Biochemist: A methionine caps an alanine-rich stretch of helix at this site on our target, an ArsR family transcriptional regulator from the Erythrobacter/Porphyrobacter group. The binder is a nanobody, and both chains are numbered sequentially.

Target: MSLAAAAAAQLLTIQRLEVLQLLADQPSGSANDAALCEALNAMSHVVSRDRMRELLFWLQAQGALHVLDLRMSSGMIVATLTERGHDIARGRSRIAGVAAIDGREA

Starting nanobody: QVQLVESGGGLVQAGGSLRLSCAVSGRIPDNLNTGWFRQAPGKEREFVATISRSNGRPLYADSVKGRFTISRDTAKNMVFLQMNSLKIEDTALYYCAVTKVMLSADNKLAFKPLYWGQGTQVTVSS

This is the structural model for those sequences.
Amino acid sequence: MSLAAAAAAQLLTIQRLEVLQLLADQPSGSANDAALCEALNAMSHVVSRDRMRELLFWLQAQGALHVLDLRMSSGMIVATLTERGHDIARGRSRIAGVAAIDGREA
Amino acid sequence: QVQLVESGGGLVQAGGSLRLSCAVSGRIPDNLNTGWFRQAPGKEREFVATISRSNGRPLYADSVKGRFTISRDTAKNMVFLQMNSLKIEDTALYYCAVTKVMLSADNKLAFKPLYWGQGTQVTVSS
Repeated sequence: MSLAAAAAAQLLTIQRLEVLQLLADQPSGSANDAALCEALNAMSHVVSRDRMRELLFWLQAQGALHVLDLRMSSGMIVATLTERGHDIARGRSRIAGVAAIDGREA
Repeated sequence: QVQLVESGGGLVQAGGSLRLSCAVSGRIPDNLNTGWFRQAPGKEREFVATISRSNGRPLYADSVKGRFTISRDTAKNMVFLQMNSLKIEDTALYYCAVTKVMLSADNKLAFKPLYWGQGTQVTVSS
């Protein structure tokens, strides 16, 4: 694995955590992919709609959120946190591939 | 601990300019922004501008867009707000803040201040 590939893999773990945290901040636990893209971009992460969709499908596969696919009707994907996703976003549990919340206190 | 110290406020005539400065100290996570909020008498604090600490991308409230410019000096850990074409309604106590990017319930960008400075007064006279 090249140094560039290792750095990209680490960045992906941070972006996954930030998506979960953005969703957890919503009262409904839900947001669409375009809004999540805009929010990550505002945090200095340049993320395309396609990359965001990959992130969301990966997180669904881990049981952290559920994806409602509305691409045929409204052109968007809606992600909603599961109970496990809320726990990960708050640091109550962890999964491989998502960055740790509190690296200072372990 | 995070500390923010604002300076540069004062009295200025409408149509004039003023430049605010914010010295930021302490450790701040890379995914947080630095920005400006303001509070006019009898009103709630409102967002003015934010700047990404990583890539310098600015965002502005509609009420100040085209008139205010947020910038940074990363070497000195400073953030600036250049205020041009000042209006009487810009009169407020201006706060520098470390802000968290959030989404509102209607899926729009929102900025939550986590740490505040003491504020610097800007007064625009006719």

How do they meet?

Structural biologist: The structures and binding effects are all computed, so however reasonable they seem, none is a measurement. The nanobody's CDR3 covers the target's A35, L36, A39, A42 and that methionine, M43, and reaches D25 and Q26. CDR1 hydrogen-bonds to the target's A42, while CDR2 meets its loop residue S44.

Biochemist: The first mutant combines S52A in CDR2 with S104D in CDR3. S52 hydrogen-bonds to the target's S44, and S104 makes a backbone hydrogen bond to its Q26. What happens?

Structural biologist: Predicted affinity rises, making this the best design so far. A52 rests against S44, and D104 keeps the backbone bond. The serine's hydrogen bond appears dispensable, but neither substitution can be credited separately.

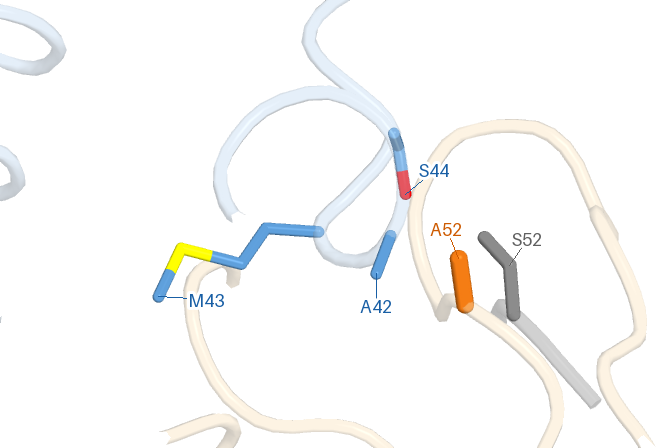
S52A is shown by the target's A42, M43 and S44, with the old side chain gray, the new one orange and target residues blue. The close-ups each come from a single predicted structure, whose polar contacts are dashed; the description keeps to bonds found in a majority of the models.

Biochemist: What about D104Q, replacing the aspartate whose backbone bonds to the target's Q26?

Structural biologist: It is inferior by the score, so D104 stays. The backbone bond survives, but the binder's N107 loses the target's A31, and its L109 loses A42. The longer, neutral side chain may shift how CDR3 sits.

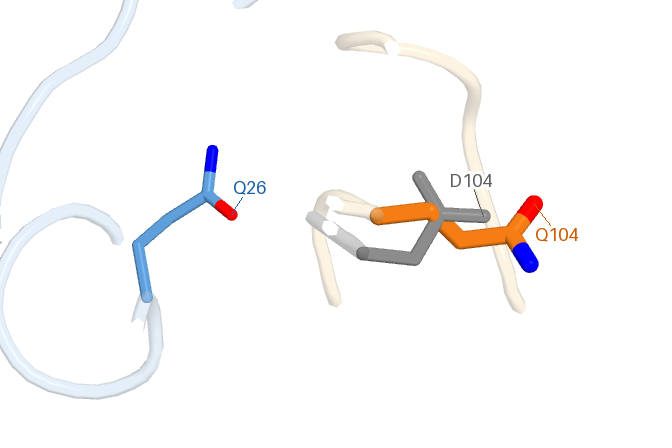
D104Q is shown with the target's Q26.

Biochemist: L103 in CDR3 lies against the target's A35, L36 and A39. How does L103I fare?

Structural biologist: It is computed to be favorable and is carried forward. Isoleucine keeps those contacts and adds the target's Q26 and A31. The binder's N107 moves from A31 to the target's N32, and L109 loses A42. Branching nearer the backbone probably suits this largely nonpolar patch.

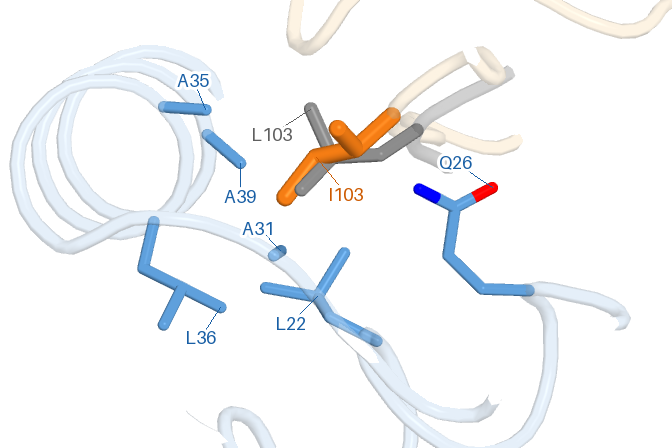
L103I is shown among the target's L22, Q26, A31, A35, L36 and A39.

Biochemist: A105 in CDR3 only grazes the target's Q26. And A105P?

Structural biologist: Predicted affinity is about level, so alanine remains. Proline grazes Q26 too, and the loop seems to accept its rigid ring without benefiting.

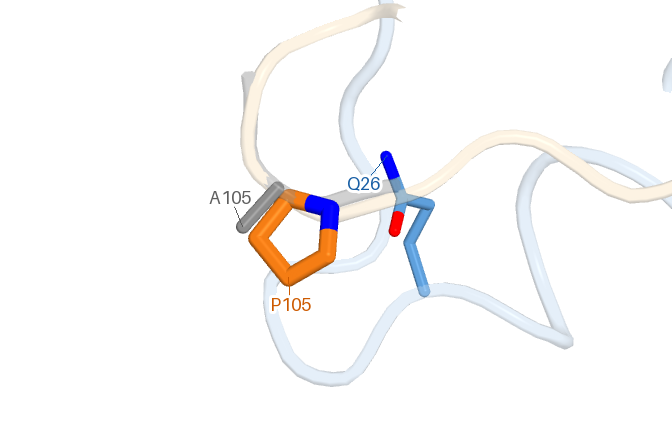
A105P is shown near the target's Q26.

Biochemist: A110, also in CDR3, has no lasting contact with the target. What does A110T do?

Structural biologist: The score hardly moves, and it is not adopted. Threonine finds no stable partner either, which probably explains the indifference, although the binder's I103 now reaches the target's L22.

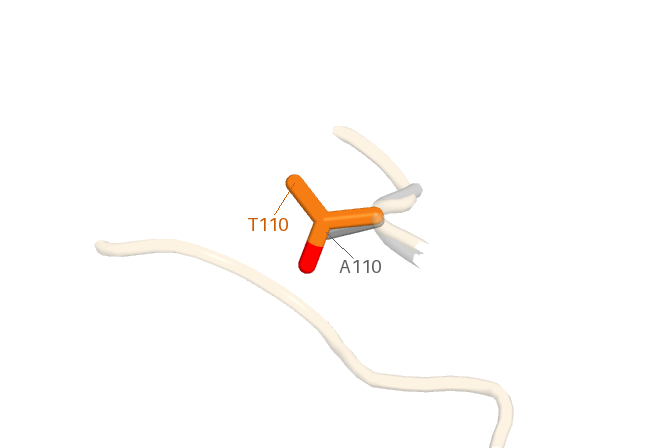
A110T is shown with no target residue close enough to draw.

Biochemist: In CDR2, R57 brushes the target's N41. Does R57Y matter?

Structural biologist: It is computed to be neutral, and arginine stays. Tyrosine skims the target's N41 and A42, while the binder's S54 gains a backbone hydrogen bond to S44. In this setting, neither side chain seems engaged enough to matter.

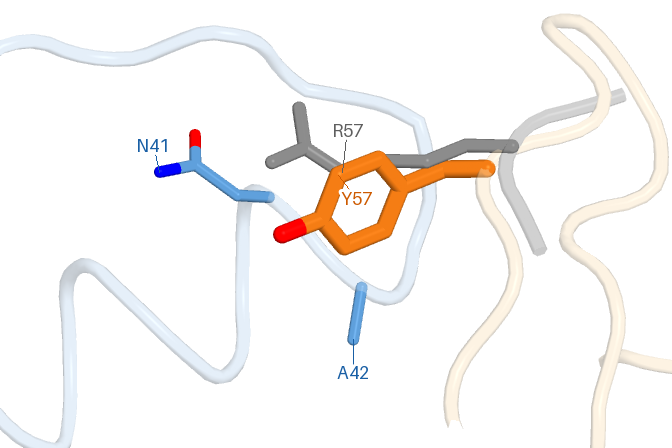
R57Y is shown beside the target's N41 and A42.

Biochemist: Next, K100N and L109M come together in CDR3. K100 forms a salt bridge with the target's D25, and L109 leans on its E38 and A39.

Structural biologist: Predicted affinity falls sharply, and both are discarded. N100 has no steady partner, while M109 keeps the leucine's contacts and adds A42. The binder's R57 settles against N41, but its N55 loses a hydrogen bond to S44, M102 leaves D25, and N107 leaves A35. Losing the charge pair is a plausible cause, though this mutant cannot separate the substitutions.

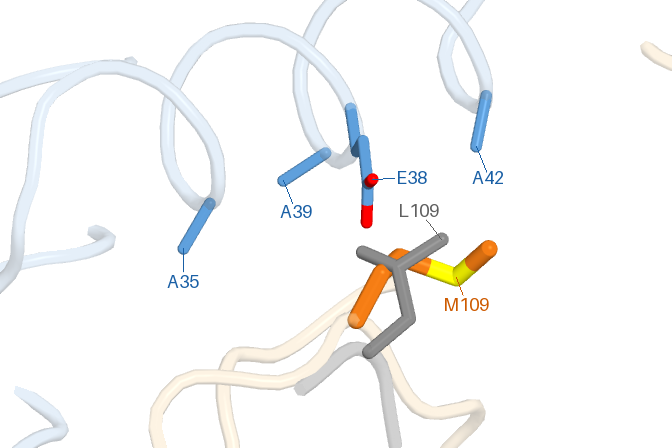
L109M is shown with the target's A35, E38, A39 and A42.

Biochemist: V101 in CDR3 nestles against the target's A39, A42 and M43. What comes of V101W?

Structural biologist: That mutant is far inferior by the score, so valine is kept. Tryptophan touches A42 and M43 but loses A39. The binder's N33 and L59 both lose their hold on A42, and M102 parts from D25. The bulky ring probably props the surfaces apart.

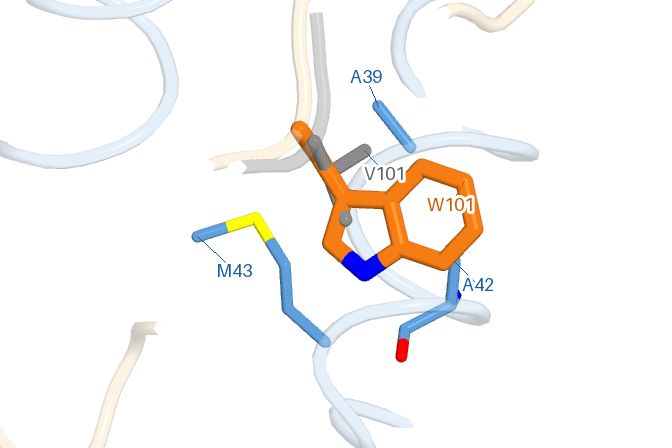
V101W is shown against the target's A39, A42 and M43.

Biochemist: N55 in CDR2 lies against the target's S44 and hydrogen-bonds to it. How about N55F?

Structural biologist: Predicted affinity is essentially unchanged, and asparagine is retained. Phenylalanine bonds to S44 through the backbone, which may make up for losing the amide.

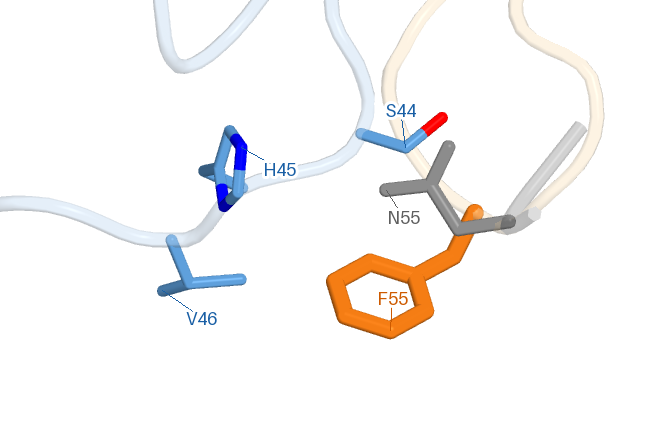
N55F is shown near the target's S44, H45 and V46.

Biochemist: N107 in CDR3 hydrogen-bonds to the backbone of the target's N32 and touches N32 and A35. What does N107E bring?

Structural biologist: It is computed to be unfavorable and is dropped. Glutamate keeps that bond, adds one to the N32 side chain and touches the target's A31, while the binder's L109 regains A42. However, the contact with A35 goes, and I103 loses A31. The longer, charged residue may crowd the isoleucine at a cost that extra hydrogen bonding cannot repay.

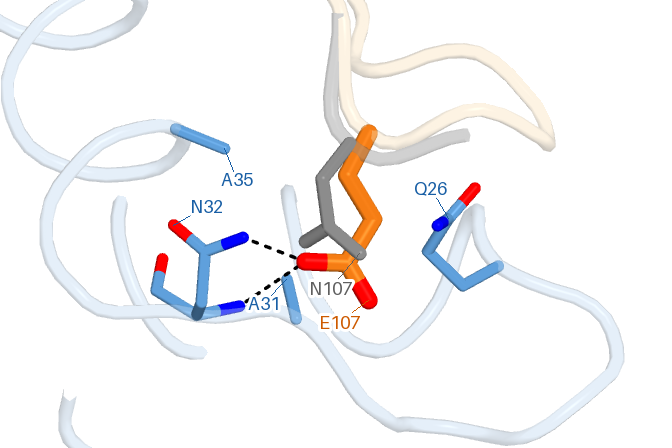
N107E is shown with the target's Q26, A31, N32 and A35.

Biochemist: S54 in CDR2 hydrogen-bonds to the target's S44. And S54V?

Structural biologist: This mutant is superior by the score and becomes the best design so far. Valine sits against S44 and bonds to it through the backbone, while N31 in the binder's CDR1 gains contact with the target's M43. A small nonpolar group probably improves the fit while the main chain supplies the polar link.

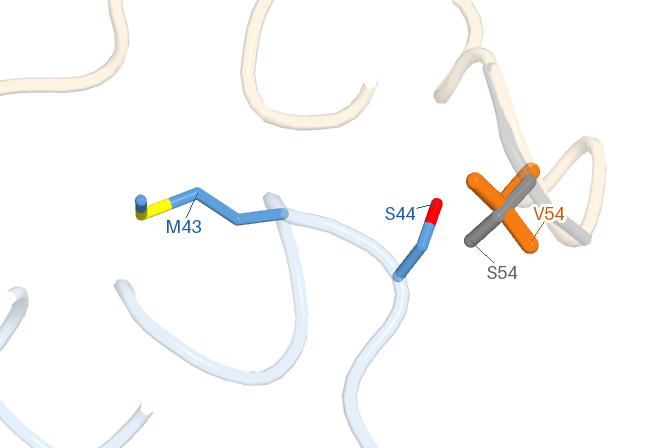
S54V is shown beside the target's M43 and S44.

Biochemist: With V54 in place, the binder's R57 rests on the target's N41. How does R57Y do now?

Structural biologist: Here predicted affinity falls, so R57 remains. Tyrosine again only skims N41 and A42, and the binder's N31 loses M43. Arginine now appears to have a contact worth keeping, which would explain why the same substitution was harmless earlier.

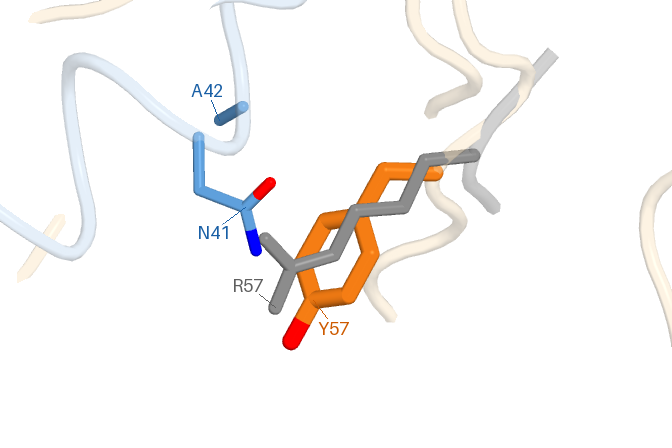
R57Y is shown in the V54 design with the target's N41 and A42.

Biochemist: N33 in CDR1 hydrogen-bonds to the backbone of the target's A42. What follows from N33S?

Structural biologist: It is computed to be strongly unfavorable and is set aside. Serine still makes that bond. The binder's N55 trades a hydrogen bond to S44 for one to the backbone of N41, and I103 reaches L22. The shorter side chain may force a shift, but these contacts do not explain so large a loss.

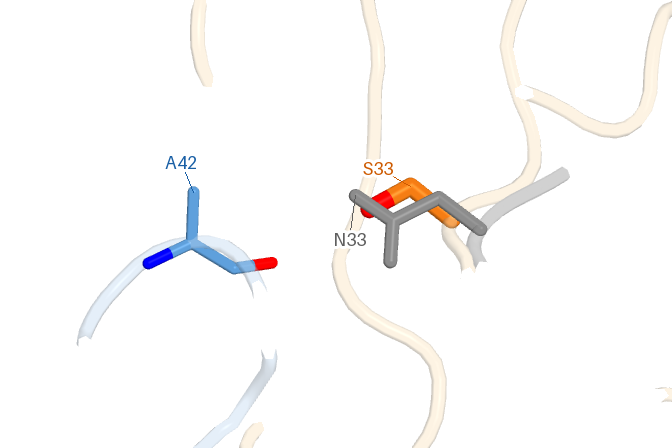
N33S is shown with the target's A42.

Biochemist: Back at the binder's V101, on the target's A39, A42 and M43, what about V101L?

Structural biologist: Predicted affinity drops steeply, and valine stays. Leucine holds A39 and A42 but loses M43, as does the binder's N31. V54 and N55 lose their backbone bonds to the target's S44, with N55 gaining one to N41's backbone. Together with tryptophan, this suggests a space closely fitted to valine.

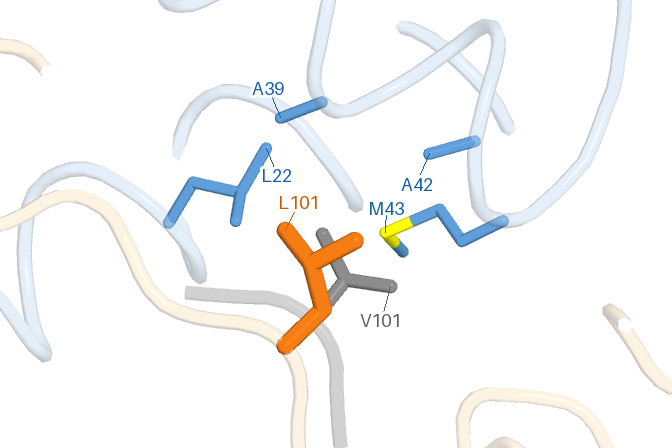
V101L is shown among the target's L22, A39, A42 and M43.

Biochemist: Now L32H is paired with R57Y. The binder's L32, in CDR1, makes no consistent target contact, and R57 rests on the target's N41.

Structural biologist: The pair is inferior by the score, and neither is kept. Histidine stays out of contact, and tyrosine merely brushes N41 and A42. R57Y alone is already unfavorable in this design, so it could account for the result.

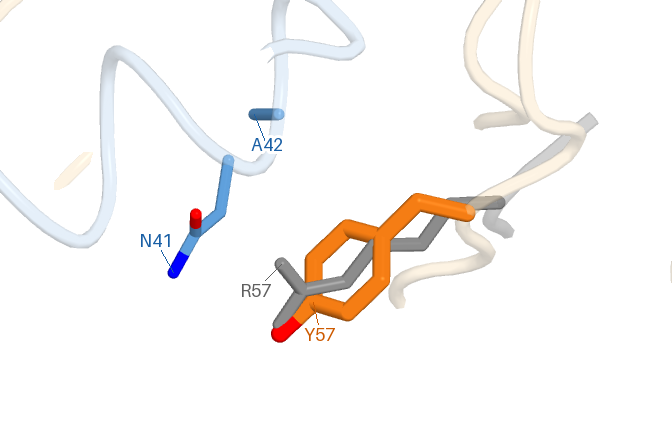
R57Y, from the double mutant, is shown near the target's N41 and A42.

Biochemist: The binder's L109 leans on the target's E38 and A39. What does L109Y do?

Structural biologist: Predicted affinity falls a long way, so leucine remains. Tyrosine adds the target's A42, as does the binder's F111. I103 reaches L22, and the binder's R27 forms a salt bridge with the target's D102. Yet V54 loses its hold on S44, and N31 leaves M43. The ring may tilt the nanobody, making new contacts at the expense of more useful ones.

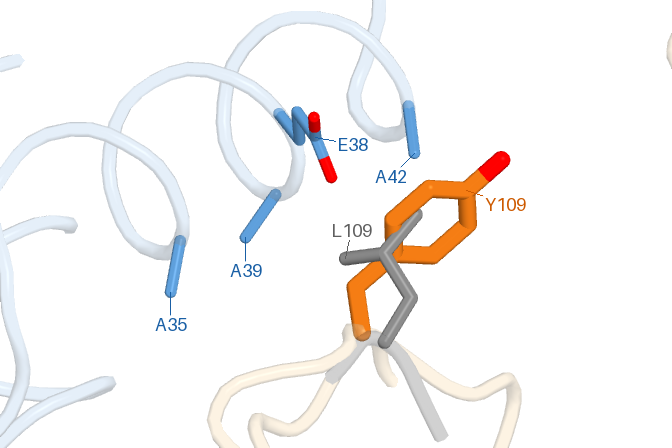
L109Y is shown with the target's A35, E38, A39 and A42.

Biochemist: And A105G, where the binder's alanine grazes the target's Q26?

Structural biologist: It is computed to make no real difference, and alanine is kept. Glycine has no steady target contact, so the methyl group apparently contributes little.

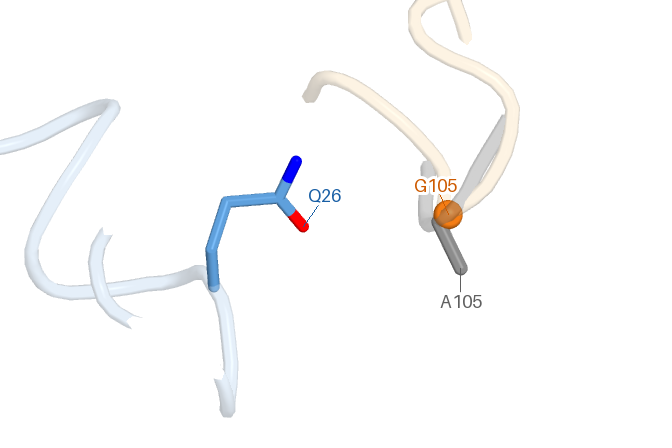
A105G is shown near the target's Q26.

Biochemist: Which design is best overall?

Structural biologist: The one carrying S52A, S54V, L103I and S104D. It is far superior to the start by the score, and its interface is predicted with confidence.

Final nanobody: QVQLVESGGGLVQAGGSLRLSCAVSGRIPDNLNTGWFRQAPGKEREFVATIARVNGRPLYADSVKGRFTISRDTAKNMVFLQMNSLKIEDTALYYCAVTKVMIDADNKLAFKPLYWGQGTQVTVSS

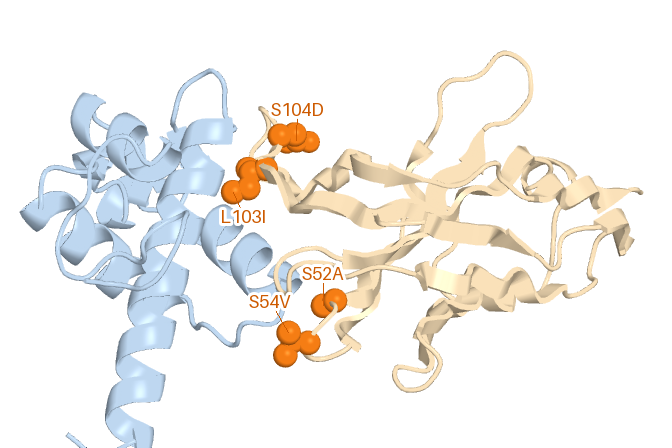
The final complex has the target pale blue, the binder pale orange and the side chains that differ from the start as orange spheres.

Biochemist: So what does this target want from a binder?

Structural biologist: The predictions favor compact, branched, nonpolar side chains over its alanine-rich helix: valine at binder position 101 against A39, A42 and M43, isoleucine at 103 against A35, L36 and their neighbors, and leucine at 109 against E38 and A39. Beside the target's S44, they favor valine at 54, with alanine at 52, though that alanine appears only alongside D104.

Around this core, they favor asparagine at 33 for the backbone of A42, asparagine at 107 for the target's N32, and aspartate over glutamine at 104. Arginine at 57 is preferred once V54 is present, and lysine at 100 is probably worth keeping opposite D25. Positions 55, 105 and 110 tolerate the substitutions tried without predicted gain.

They argue against larger residues at 101, tyrosine at 109, serine at 33 and glutamate at 107. Added contacts are a poor bargain in these models when they loosen the binder's hold on the target's M43 and S44.